# A nanobody against a Heyndrickxia oleronia glutaredoxin domain

The target is a glutaredoxin domain-containing protein from Heyndrickxia oleronia.

Target sequence: MKITVYSSDTCPHCVSLKKWLKNNQIDYIEKNVKKAKFAEELQNKGIKVIPYMTIEDENTKEVDSFVGFNPKILAERLL

Starting nanobody, numbered sequentially rather than by an antibody scheme: QVQLQESGGGLVQAGGSLRLSCAASGNLRGLLGMGWYRQAPGKERELVAGIDTDGETDYADSVKGRFTISRDNAKNTVYLQMNSLKPEDTAVYYCAVNLFPDEGGFVLERYWGQGTQVTVSS

Structure prediction before any mutation:
């Protein structure tokens, strides 16, 4: 399972999401949108809202995506 | 509103140098970073170089070692020093800024300049 989070340091929902993931011992790759390359990745996907999180199944290559921070939905999916 | 004013484009022979400037003005609350992009005729616009508010830089592989992005924090101005120019560098160069202006919101904003033409002749 590969988890990626597009975020910024100043976005309150981004801070809450990253804290929730850390508290639940869930590893993730952060793509901070202060870097132009990661902002461009979101632009190419048509995504203008952060945090944006993807969960990729490494065997099937299926990808789920989530916008914002909803801990109940994330707990049902990841815990 | 944010306005971007680019300057420094022009015609130059291969092997030459140009320095682009981009002055940002208006409401820059929530600024994340600035960057230079280019678009050649018939091609998609590509990131050339970016610089964030911490001064960290990123470059396209095709320009590493030849182009340098820098920023004057006092003037909200970003520069692109382009050395050892090649005909393949011919494009319209665009400055862009990325903002997260609403601390309680969720929306990234991006503003673009009008572009400046760089033409490199052989």
């Amino acid at each position: 399972m590969k988890i990626t989070v597009y975020s910024s340091d100043t976005c309150p929902h981004c801070v809450s999401l990253k804290k929730w993931l850390k508290n639940n011992q869930i590893d993730y790759i952060e793509k901070n949108v202060k870097k132009a390359k990661f902002a461009e990745e979101l632009q190419n996907k048509g995504i203008k809202v952060i945090p944006y999180m993807t969960i990729e199944d490494e065997n099937t290559k299926e990808v789920d995506s989530f916008v914002g921070f909803n801990p109940k939905i994330l707990a049902e999916r990841l815990l | 509103q944010v306005q971007l004013q680019e300057s420094g484009g022009g015609l130059v022979q291969a092997g030459g140098s140009l320095r682009l400037s981009c002055a940002a003005s208006g409401n820059l609350r929530g600024l994340l970073g600035m960057g230079w992009y280019r678009q050649a005729p018939g091609k998609e616009r590509e990131l050339v170089a970016g610089i964030d508010t911490d001064g960290e830089t990123d470059y396209a592989d095709s320009v590493k070692g030849r182009f340098t992005i820098s920023r004057d924090n006092a003037k909200n101005t970003v520069y692109l020093q382009m050395n050892s120019l090649k005909p393949e560098d011919t494009a319209v160069y665009y400055c862009a800024v990325n903002l997260f202006p609403d601390e309680g919101g969720f929306v990234l904003e991006r503003y673009w300049g009008q572009g400046t033409q760089v033409t490199v002749s052989s």

All structures and effects on binding described here are computed, not measured, and may be mistaken.

## CDR2 and CDR3 of the starting nanobody

The first trial makes G50M in the binder's CDR2. The starting design serves as the reference, the best design so far, but it has no reliable placement on the target, so G50 has no known partner. Predicted affinity is essentially unchanged. Methionine adds a flexible hydrophobic side chain, yet the complex remains undefined, and the mutation is not kept.

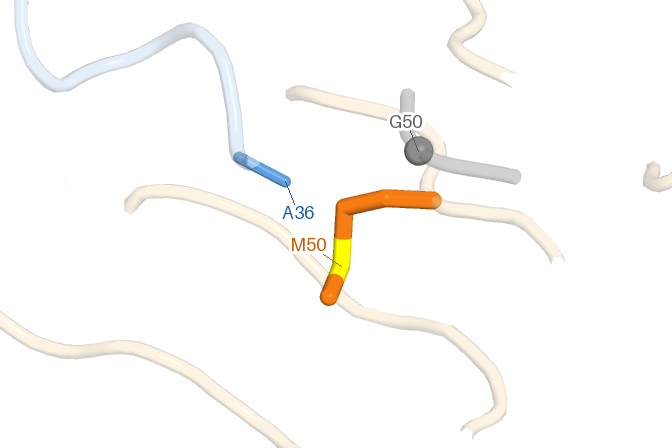
G50M is shown near target A36, with the old side chain in gray, the new one in orange and target residues in blue. Here and below, any dashes link polar atoms that lie close in one sampled model; the discussion ignores those that don't recur across predictions.

Trial 2 makes T53S, also in CDR2, where the threonine likewise has no assignable contacts. The modelled interaction stays about the same. Serine keeps the hydroxyl and loses only a methyl group, and the nanobody's position is still uncertain, so the reference stands.

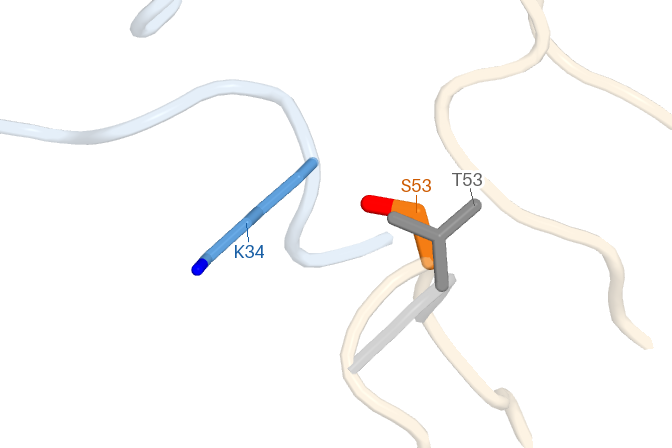
T53S is shown with target K34.

In trial 3, L108A shortens a CDR3 leucine whose partners cannot yet be identified. This design is predicted to bind worse. It has no trustworthy pose either, so contacts cannot explain the drop, though the loss of hydrophobic surface is a possible cause.

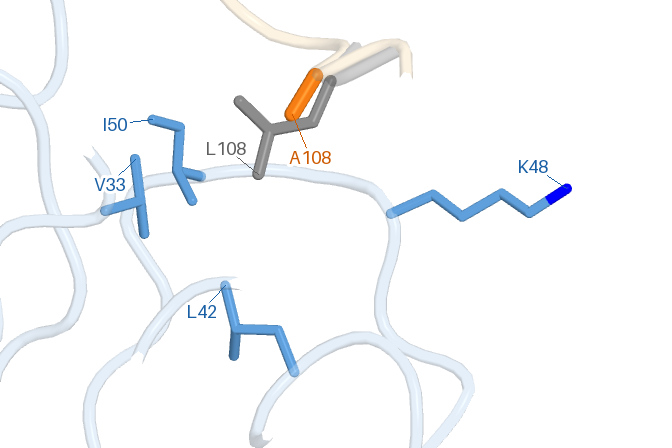
L108A is shown with target V33, L42, K48 and I50.

Trial 4 removes the same unplaced side chain entirely with L108G. Predicted affinity is again lower than for the reference, and no clear binding mode emerges. Glycine may also loosen the loop, but the simplest reading of both results is that the leucine side chain contributes something. L108 stays.

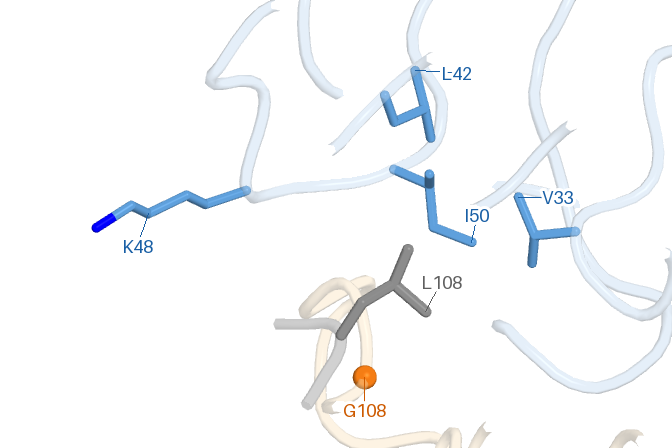
L108G is shown with target V33, L42, K48 and I50.

## CDR1 and the neighbouring loops

Trial 5 makes L32Q in CDR1, replacing another leucine with no established contacts. The modelled interaction gets stronger. The nanobody now adopts a credible pose, with Q32 lying against K34 in a target loop. Glutamine is polar but uncharged, and it plausibly suits the surroundings of an exposed lysine better than leucine does. This design becomes the reference.

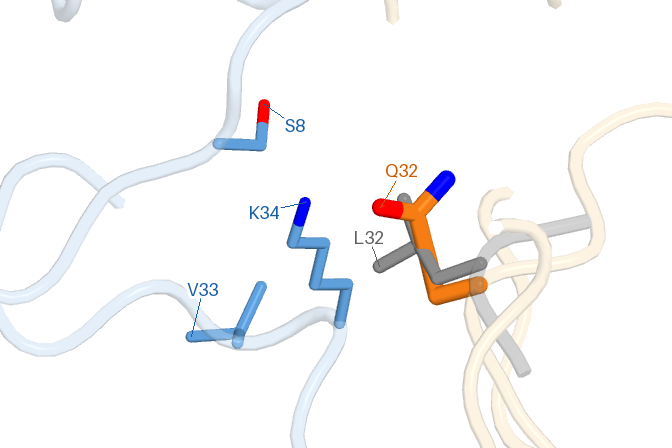
L32Q is shown with target S8, V33 and K34.

Trial 6 returns to CDR2 with G50D. In the reference, G50 just grazes A36, which lies in a target helix. The mutant is predicted to bind worse, and its placement becomes uncertain. Aspartate may be pushed against the alanine's methyl group, where its charge would lose water without gaining a partner. Size alone is a less secure explanation, since the larger methionine makes little difference in trial 1, although that design lacks a defined pose. G50 is retained.

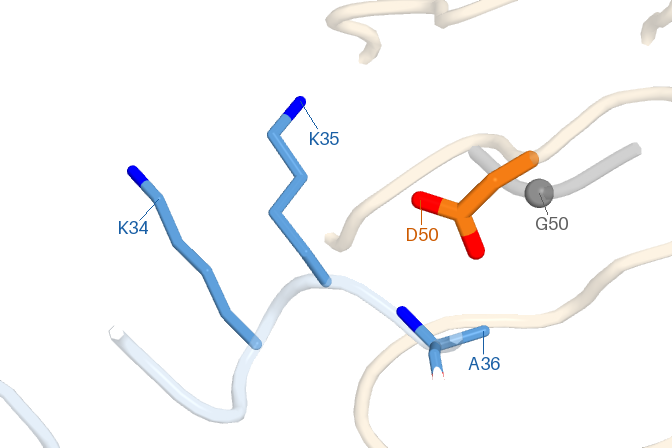
G50D is shown with target K34, K35 and A36.

In trial 7, N98I alters a CDR3 asparagine that lightly brushes target A36 and A39. Predicted affinity falls, and the model no longer settles on a pose. Two alanines might seem to invite a hydrophobic neighbour, but isoleucine branches close to the backbone and may not fit, or the asparagine's amide may help shape the loop. The mutation is dropped.

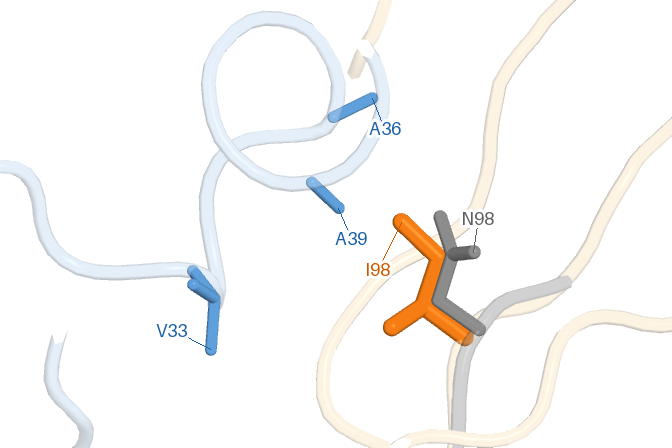
N98I is shown with target V33, A36 and A39.

Trial 8 repeats L108A, this time with Q32 present. Here the side chain of L108 rests on target V33 and A39, while its backbone forms a hydrogen bond with the backbone of K48. The modelled interaction gets much weaker, and no dependable pose remains. Alanine could in principle make the same backbone bond, so the likely loss is the hydrophobic packing that holds this stretch of CDR3 in place. That agrees with both earlier truncations.

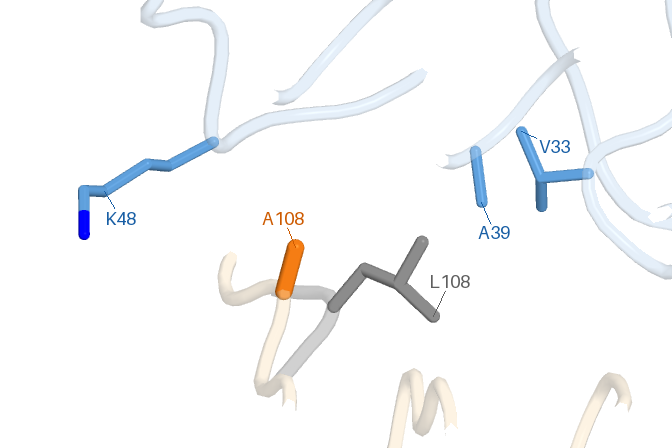
L108A is shown with target V33, A39 and K48.

Trial 9 makes Q32R, exchanging the binder glutamine that leans on target K34. Predicted affinity is far lower. The complex loses its defined arrangement, perhaps because arginine brings a longer, positively charged side chain up to a target loop that already carries K34 and K35. Of the three residues seen at position 32, the neutral polar one does best, and Q32 stays.

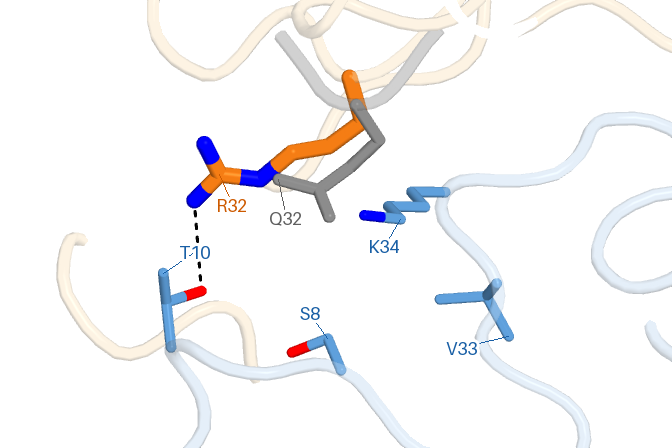
Q32R is shown with target S8, T10, V33 and K34.

## The aromatic residues of CDR3

Trial 10 enlarges a CDR3 ring with F100W. The original phenylalanine sits against target S8 and I50, both in loops. This mutant is predicted to bind much worse and cannot be placed with confidence. The space beside S8 and I50 is probably too tight for tryptophan's two fused rings, so the reference keeps F100.

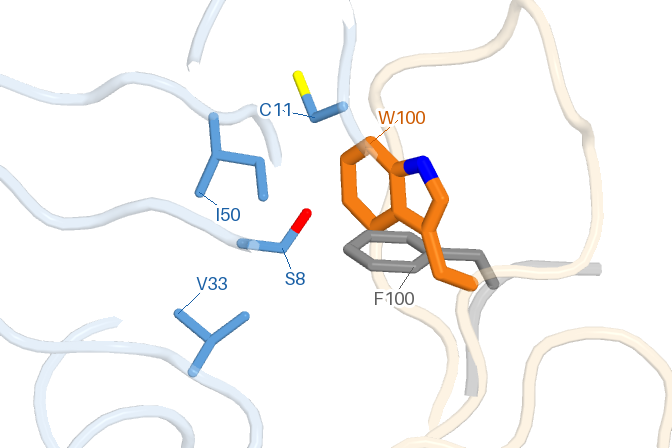
F100W is shown with target S8, C11, V33 and I50.

In trial 11, F106Y adds a hydroxyl to another CDR3 ring. F106 packs against target I50, and the two residues also share a backbone hydrogen bond. Predicted affinity is higher. Y106 preserves that bond, but its side chain now lies on C11, P12 and H13 instead of I50. These residues belong to the CxxC motif typical of glutaredoxin active sites.

Aromatic rings often pack well on proline and histidine, and tyrosine's polar tip may be more comfortable at this site than a bare phenyl ring. No hydrogen bond from the hydroxyl to the target is seen, so the gain more likely reflects the new packing. The reference now carries L32Q and F106Y.

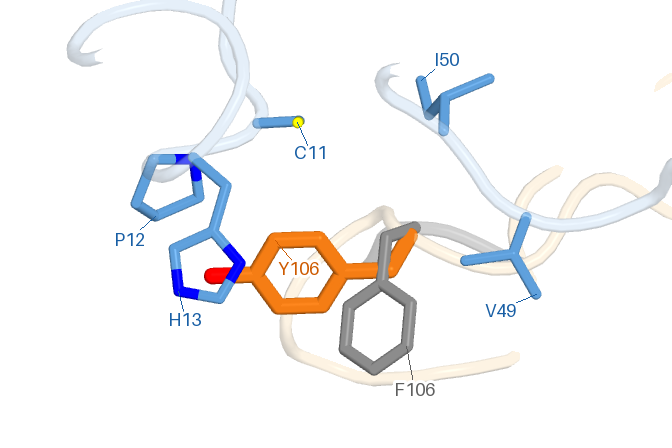
F106Y is shown with target C11, P12, H13, V49 and I50.

## Around the target's lysines

Trial 12 makes E56Y in CDR2, where the glutamate forms a salt bridge with target K35. The modelled interaction weakens sharply, and the pose becomes unreliable. Tyrosine cannot supply the negative charge, and its bulky ring may be hard to accommodate beside this lysine-rich stretch. The trial does not separate those two effects. E56 remains.

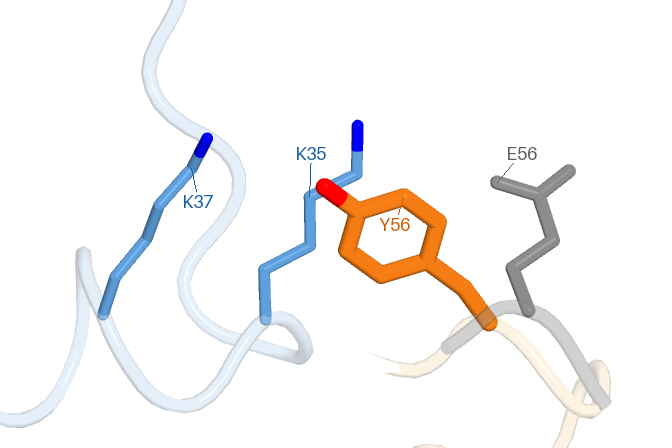
E56Y is shown with target K35 and K37.

Trial 13 gives a CDR1 glycine a side chain with G33N. The binder's G33 makes only glancing contact with target K34. The design is predicted to bind better. N33 hydrogen-bonds to the backbone of target V33 and K34 and packs against K34 and A36. Elsewhere on the binder, framework Y37 comes to rest on target E40 and N98 on A39, while Q32 loses its contact with K34.

A short amide is well suited to pairing with exposed backbone in a loop, and those bonds probably anchor CDR1 and let nearby residues settle. G33N joins the reference.

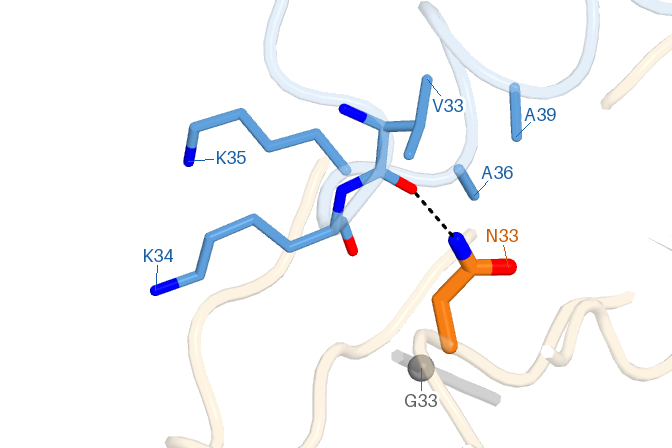
G33N is shown with target V33, K34, K35, A36 and A39.

In trial 14, E109Y replaces a CDR3 glutamate that is salt-bridged to target K48. Predicted affinity is lower. Y109 finds no consistent partner on the target, so the mutation appears to give up a charge pair and gain nothing in return. It is not carried forward.

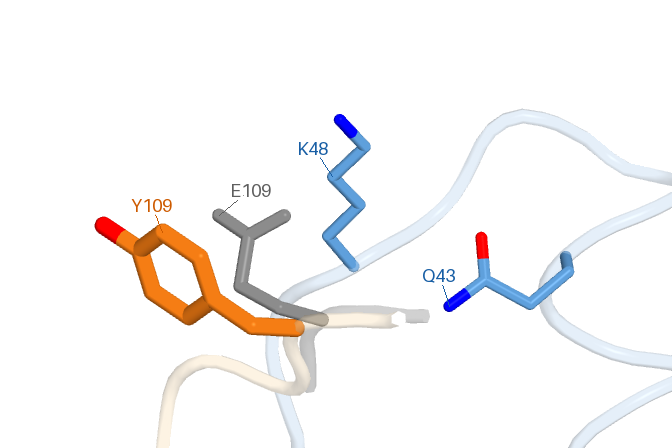
E109Y is shown with target Q43 and K48.

## The hydrophobic patch around V33 and I50

Trial 15 makes F100L in CDR3. In the current reference, F100 touches target S8, V33 and I50. The modelled interaction gets stronger. L100 touches only I50, but other contacts shift: binder Q32 now packs on target V33, and L108 leaves V33 while gaining L42 and K48. The salt bridges from E56 to K35 and from E109 to K48 both disappear.

A smaller hydrophobic residue may let the loops seat more comfortably, which would also fit the large predicted penalty for tryptophan. The gain comes despite the two lost salt bridges, so neither seems indispensable, and the earlier tyrosine results may reflect more than broken ion pairs. F100L is kept.

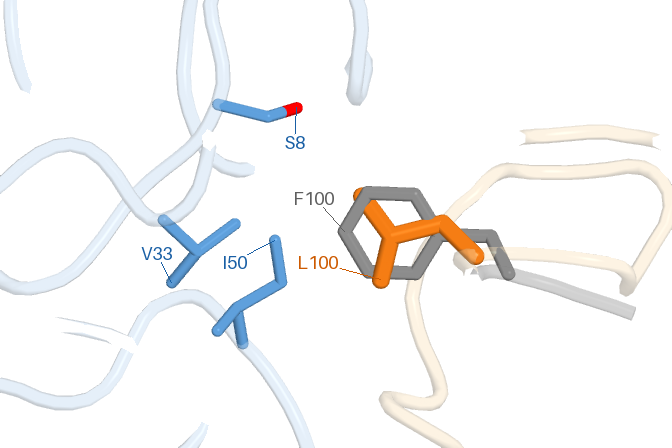
F100L is shown with target S8, V33 and I50.

Trial 16 makes L108F. The binder leucine packs against target A39, L42 and K48 and keeps its backbone hydrogen bond with K48. Predicted affinity drops steeply. F108 retains all of these contacts and even adds V33, but the cost appears elsewhere: Q32 no longer packs on target V33, N33 on K34, or N98 on A39.

The larger, rigid ring probably props the two surfaces apart, so a residue can gain a contact while the interface as a whole suffers. With alanine and glycine apparently too small, leucine is the best fit tried here, and it stays.

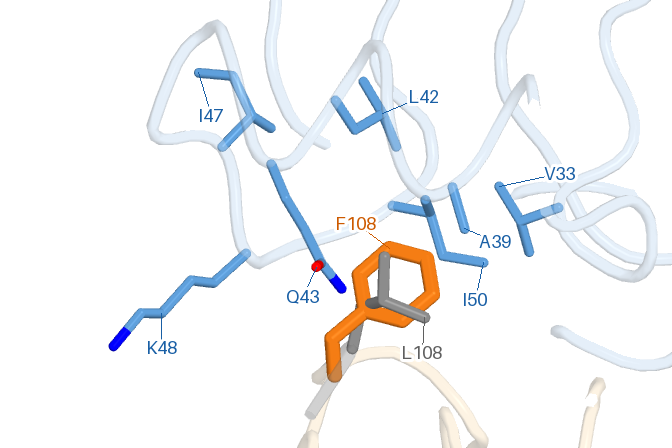
L108F is shown with target V33, A39, L42, Q43, I47, K48 and I50.

## The whole interface

The best design is the one from trial 15, carrying L32Q, G33N, F100L and F106Y. It is predicted to bind far better than the starting nanobody, and its interface is modelled with confidence.

Final sequence: QVQLQESGGGLVQAGGSLRLSCAASGNLRGLQNMGWYRQAPGKERELVAGIDTDGETDYADSVKGRFTISRDNAKNTVYLQMNSLKPEDTAVYYCAVNLLPDEGGYVLERYWGQGTQVTVSS

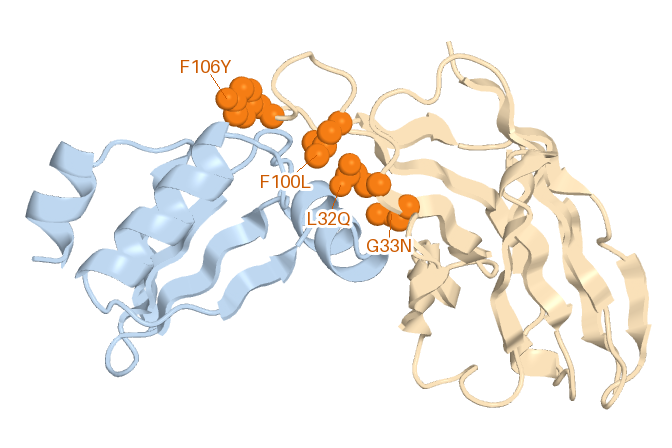
The whole final complex is shown with the target in pale blue, the binder in pale orange and the side chains that differ from the start as orange spheres.

Against this target, the predictions favor a CDR3 that pairs its backbone with target K48 and I50 and carries side chains of well-matched size. That means leucine at binder position 108 against A39, L42 and K48, leucine at 100 against I50, and tyrosine at 106 across C11, P12 and H13. In CDR1 they favor neutral amides, with Q32 on target V33 and N33 bonded to the backbone of V33 and K34. N98, next to target A39, is preferred to isoleucine.

Complementary charges surround this core in the model. Binder D52 pairs with target K35, D54 with K34, and R110 with E40, while framework L47 rests on A36 and K37. None of these binder residues is mutated in the trials, so their individual importance is unknown.

The predictions argue against shrinking L108 or enlarging it to phenylalanine, and against aromatic bulk at position 100, especially tryptophan. They also disfavor arginine at 32, aspartate at 50, and tyrosine in place of the glutamates at 56 and 109. Overall, they favor side chains that fill the available space while leaving the neighbouring loops close to the target.